# Fitting a nanobody to a HEPN domain protein

How can one binder cover exposed hydrocarbon while also satisfying the charges beside it? This site on a bacterial HEPN domain-containing protein poses that problem, with leucine, valine and methionine lying among glutamates and lysines on helices and neighboring loops.

Target: MTEEVAALVKYRLQAAQDSLEEAELLLKEEKYRGAMNRVYYSMFYATLALLATRQLSAAKHSGVMSLFHKEFVKAGVFPKEVAKFLTIAFDLRTKSDYKDVMAPAKERVEELLGDAKVFVAKSREVAEELLTMRNVDNSSSGLESTGLIRGFTL

Starting nanobody: QVQLVESGGGLVQAGGSLRLSCAASGRIDSPNAMGWFRQAPGKEREFVAAIARITGLTYYADSVKGRFTISRDNAKNTVYLQMNSLKPEDTAVYYCAAIQFKFGSGGFEILIYWGQGTQVTVSS

Backbone model:
């Protein structure tokens, strides 16, 4: 695990958090279509952060979904009940790409924003654990009785 | 004020088994993982096994994989290391560890809180 991987994970988790904050602002301004877009991207960026912990990527959103489900949900690393929030938002995004789809109701945006907050928080916890576990083999040098080990790389 | 207390070490013949326990007390509210490291005389402390708090994932050093099993009892706030098929090269002081990940401004930090250690000696 390199500093570059940890930096990418941190950046994507920050992008997820920024998207949640943007969704809240758009919701307050009664811009429900925009708010829902930010809800989706908050979870998408969090998912990209999870993929980065295993150096996985895909060119398309559907490929990102597939890798996430295979490597995290099916593998038991990420809880199924939280993972469904991304699936719901992805399906809604796909439908909203058709111009005739009405803007979502306020109550629907509020519900999914709450769900996205749970998803992003869980993603952060899981990402931090995965980074921890990938670095334990490299932590033996310089250890003390109350050690502070920094993950600086070359 | 965090305390990690290991127990279960001792002398055993090659091929035997031991079970180490580590009871945590004090404020270790959110370690990302708990685990075991070991240090043989004249060598650096090395990773043995760890178990993640939320995901329950386990990781093992290659030298112990298939012989050692790490587990956790959440009700007792205790982690265990079942060591089977012990070899003389497993002889070491075994340290319980609570492991915390933290993002920093230019990277990340791994914070490790150590126990006092328990001696495991495997005789041939």

Residues are numbered sequentially along each chain, without an antibody numbering scheme. All structures and binding effects here are computed, and none has been tested experimentally. Substitutions are always in the nanobody, and each design is compared with its parent, the best so far.

## Design 1

Problem: In CDR3, F103 rests against target V9, K10, L13 and L131, and I112 against L143. What does F103->V/I112->L do?

Solution: It falls far behind in the prediction, with no reliable pose. Valine may be too small to span the patch under F103, though the change at 112 could contribute.

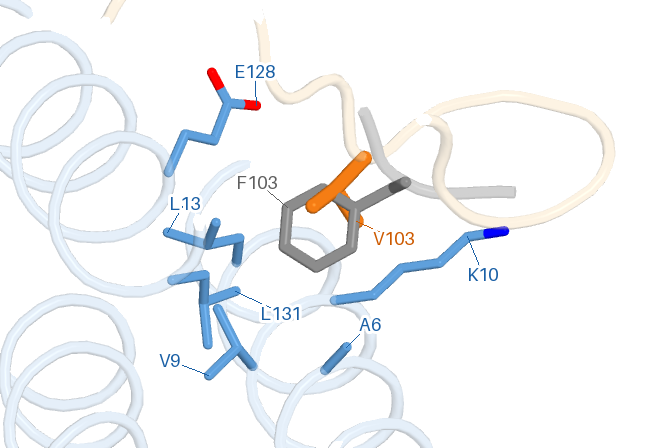
F103->V near target V9, K10, L13 and L131, with the old side chain gray, the new one orange and target residues blue. These views use one predicted model apiece and draw its polar contacts as dashes; some don't hold up in repeat predictions, and the text doesn't count them.

## Design 2

Problem: I112 contacts target L143. How does I112->F fare?

Solution: It outperforms in silico and becomes the parent. The ring only grazes target I149, and the nanobody's F37 loses L143, so the contacts leave the gain unexplained.

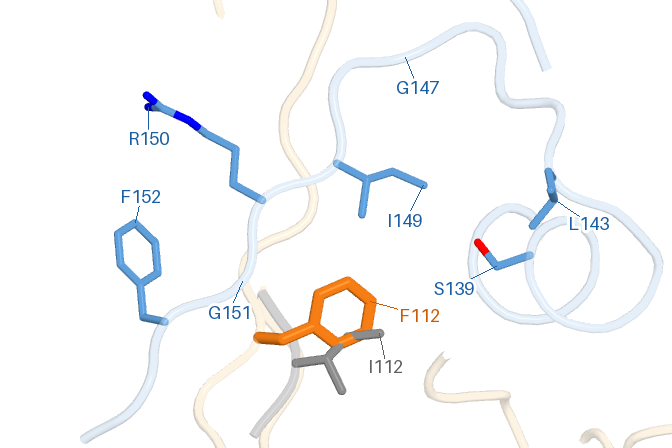
I112->F near target L143 and I149.

## Design 3

Problem: I54 in CDR2 touches target E125 and E129, hydrogen-bonding to the latter through its backbone. I110 in CDR3 touches N135. What follows from I54->T/I110->L?

Solution: The pair is predicted to improve binding and is carried forward. The pose shifts, T54 adds a side-chain hydrogen bond to target E129, and L110 reaches T132 as well as N135. A hydroxyl plausibly suits the carboxylate, but either substitution could be responsible.

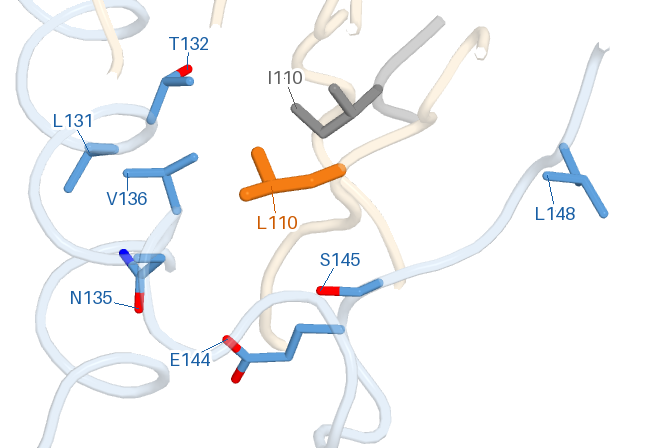
I110->L near target T132, N135 and V136.

## Design 4

Problem: A50 in CDR2 sits against target M133 and V136, while the backbone of G104 in CDR3 hydrogen-bonds to K10. What about A50->Y/G104->S?

Solution: This is computed to be strongly unfavorable. Y50 keeps both contacts and bonds to the target's M133 backbone, but S104 loses the bond to K10. That loss, or crowding by tyrosine, may be the cause.

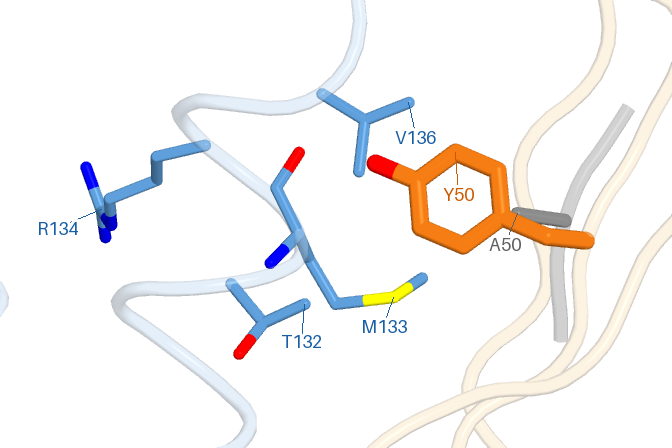
A50->Y near target M133 and V136.

## Design 5

Problem: N32 in CDR1 touches target T132, and T54 hydrogen-bonds to E129. What happens with N32->H/T54->E?

Solution: The design underperforms badly in silico and yields no dependable pose. Target E125 and E129 would be expected to repel a new carboxylate, although histidine's effect is not separated.

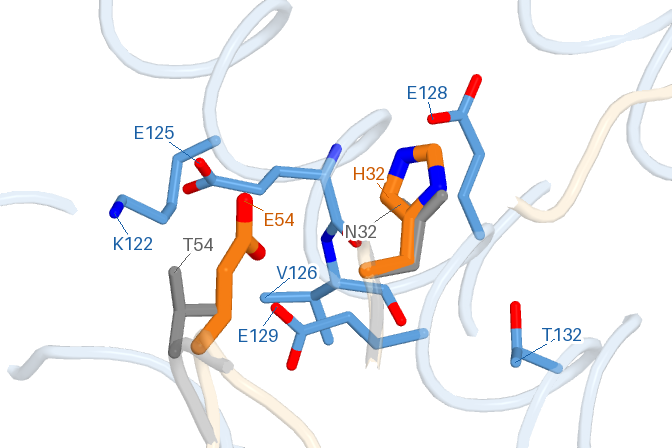
T54->E/N32->H laid onto the parent's pose, near target E125, E129 and T132.

## Design 6

Problem: T54 bonds to target E129. In CDR3, G106 skims E3 and E109 has no stable partner. How does T54->D/G106->Y/E109->Q compare?

Solution: It comes out far behind in the prediction, and its placement is uncertain. A second acid at 54 again suggests repulsion, but the accompanying substitutions prevent a firm conclusion.

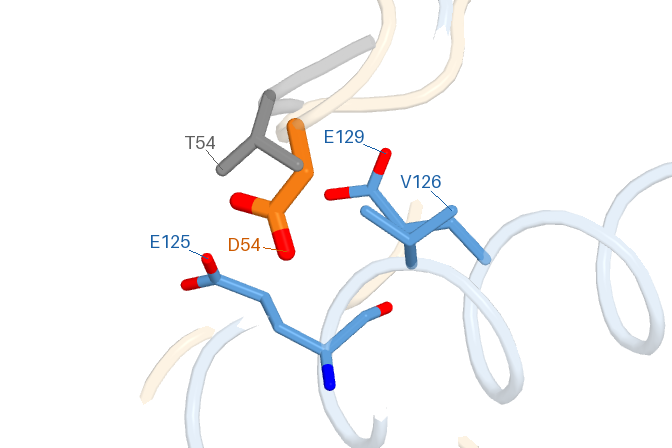
T54->D laid onto the parent's pose, near target E125, V126 and E129.

## Design 7

Problem: F101 in CDR3 lies against target E128 and L131. What does the added hydroxyl of F101->Y do?

Solution: It is predicted to impair binding. Y101 keeps both contacts and adds target T132 as the pose shifts. The hydroxyl finds no hydrogen bond to the target, so it may shed water without compensation.

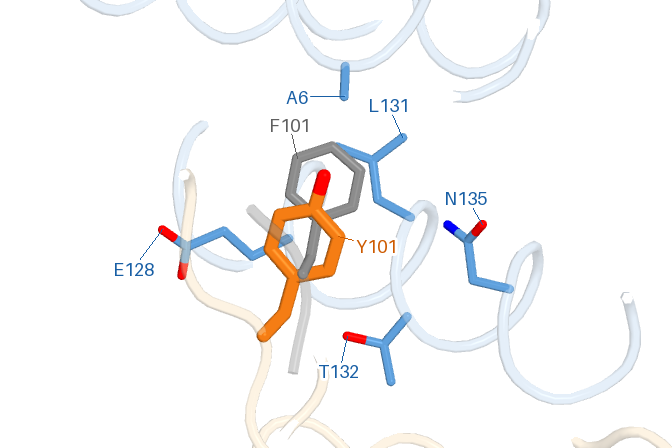
F101->Y near target E128, L131 and T132.

## Design 8

Problem: T54 engages target E129 through both backbone and side chain. What is the effect of T54->H?

Solution: The prediction is essentially level, and the parent stays. H54 hydrogen-bonds to both target E125 and E129, while the nanobody's I99 loses T132. Histidine appears to be an acceptable alternative donor.

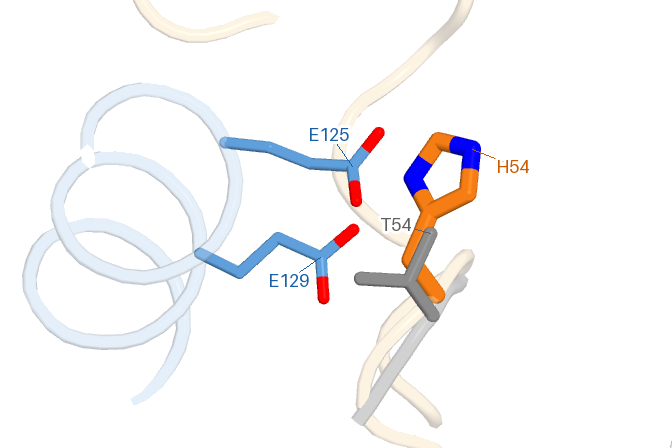
T54->H near target E125 and E129.

## Design 9

Problem: In CDR3, F101 contacts target E128 and L131, and F108 contacts T2, A6 and N135. What comes of F101->H/F108->L?

Solution: The pair is computed to be highly unfavorable, with no trustworthy pose. One ring becomes more polar and the other is removed, and either change could weaken packing against the helices.

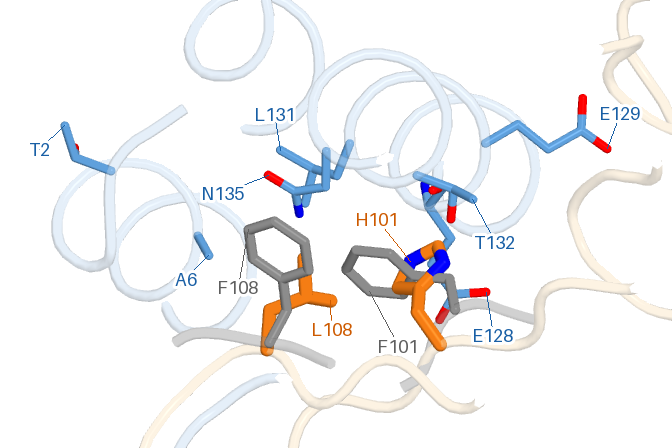
F108->L/F101->H near target A6, E128, L131 and N135.

## Design 10

Problem: In CDR2, A52 touches target E129 and M133, T55 touches V126 and bonds to E129, and L57 brushes L130 and M133. How does A52->N/T55->S/L57->D perform?

Solution: It is predicted to impair binding severely, and no convincing pose emerges. All three make the loop more polar beside target hydrocarbon, a plausible cost that cannot be assigned to any one.

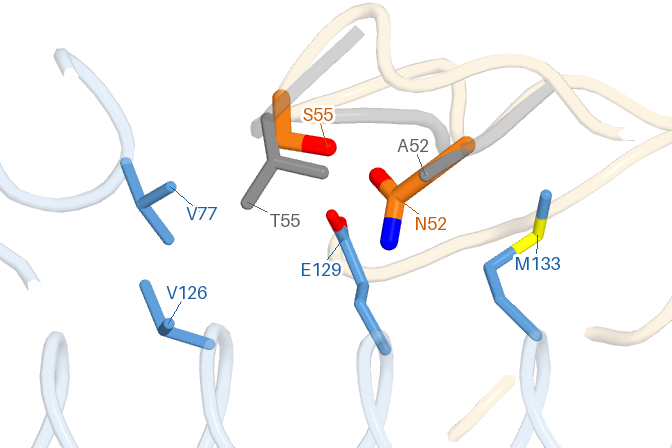
A52->N/T55->S laid onto the parent's pose, near target V126, E129 and M133.

## Design 11

Problem: T54 bonds to target E129, while Y59 in CDR2 contacts V136 and bonds to D137. What does T54->R/Y59->F bring?

Solution: It underperforms in silico. R54 touches target E125 and E129 and keeps the backbone bond, but forms no salt bridge. F59 still packs but cannot bond to D137. Losing either hydroxyl may account for the decline.

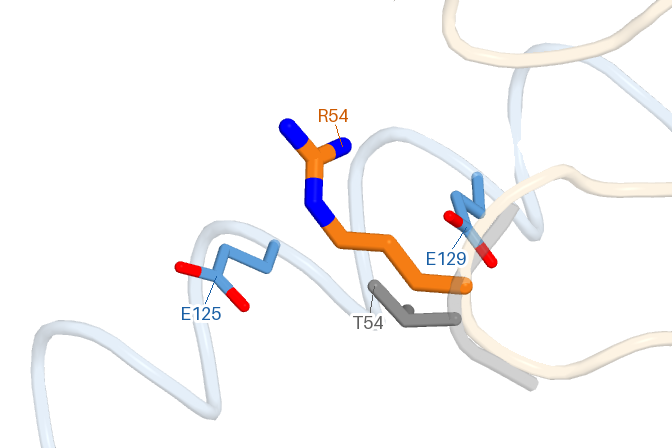
T54->R near target E125 and E129.

## Design 12

Problem: L57 lightly touches target L130 and M133, and L111 in CDR3 grazes G147. What happens with the larger rings of L57->Y/L111->F?

Solution: The design comes out behind in the prediction. Y57 settles against target V77 and L130, while F111 finds no lasting partner. The contacts offer no clear explanation.

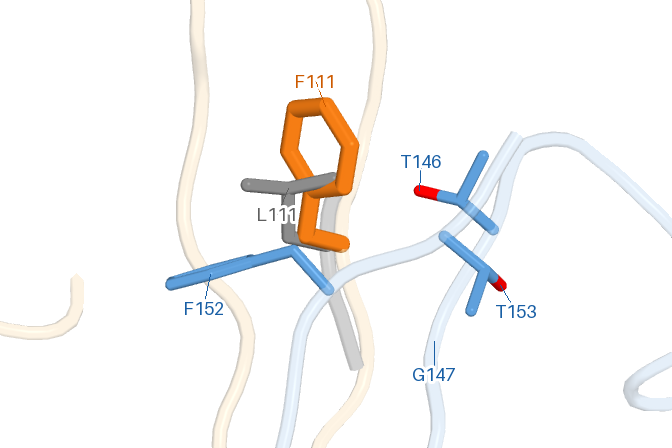
L111->F near target G147 and F152.

## Design 13

Problem: G106 makes only glancing contact with target E3. Does G106->S matter?

Solution: It is computed to be about neutral, so the parent is kept. Serine touches target E3 just as lightly, suggesting a peripheral position.

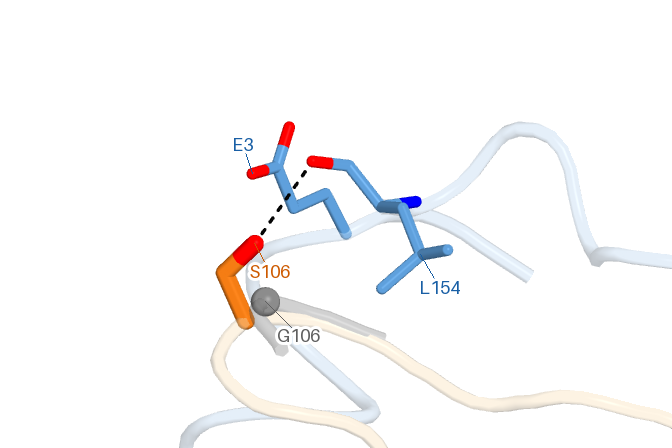
G106->S near target E3 and L154.

## Design 14

Problem: F103 covers target V9, K10, L13 and L131, whereas G56 in CDR2 and S105 in CDR3 lack stable contacts. How does G56->P/F103->W/S105->E fare?

Solution: It comes out ahead in the prediction and becomes the parent. W103 gives up target L13 but adds A6 and E128, hydrogen-bonding to the latter. P56 meets target G76, L57 nestles against L130 and M133, and E105 stays unengaged. The indole's breadth and NH donor may help, as may proline stiffening CDR2, but neither is tested alone.

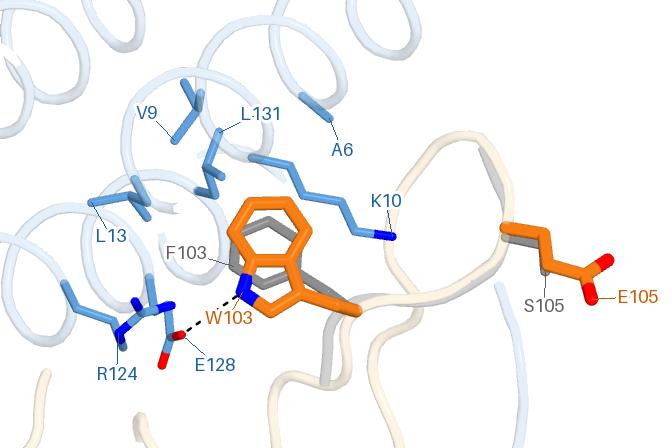
F103->W/S105->E near target A6, V9, K10, E128 and L131.

## Design 15

Problem: W103 spans target A6, V9, K10, E128 and L131, and F112 now contacts L143. What results from W103->D/F112->V?

Solution: It underperforms by a wide margin in silico. The pose shifts, D103 retains only target K10, forming a salt bridge, and V112 merely skims residues I149 to F152. One ion pair probably cannot replace broad packing, though both substitutions remove a ring.

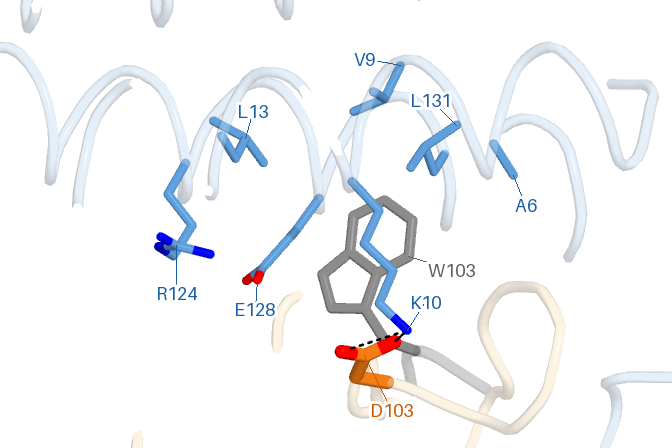
W103->D near target V9, K10, E128 and L131.

## What does this target want?

Design 14 is the best overall, far ahead of the start in the prediction and with a confidently modeled interface. It carries I54->T/G56->P/F103->W/S105->E/I110->L/I112->F.

Final nanobody: QVQLVESGGGLVQAGGSLRLSCAASGRIDSPNAMGWFRQAPGKEREFVAAIARTTPLTYYADSVKGRFTISRDNAKNTVYLQMNSLKPEDTAVYYCAAIQFKWGEGGFELLFYWGQGTQVTVSS

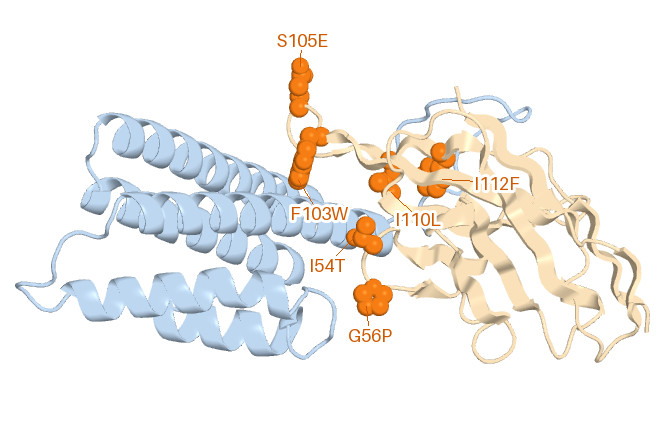
The final complex, with the target pale blue, the nanobody pale orange and side chains that differ from the start as orange spheres.

The predictions favor aromatic coverage from CDR3: a large ring at 103 over target V9, K10 and L131, phenylalanines at 101 and 108 beside L131, and another at 112 near L143. Aliphatic I99 and L110 cover target T132, and the G104 backbone bonds to K10.

In CDR2, they favor neutral hydrogen-bond donors facing acids: threonine or histidine at 54 and threonine at 55 for target E129, and tyrosine at 59 for D137. Small A50 and A52, with L57, accommodate target M133.

The models argue against tyrosine at 101. Less certainly, since these changes came in combinations, they disfavor acids at 54, small residues at 103, bulk at 50 and added polarity around target M133.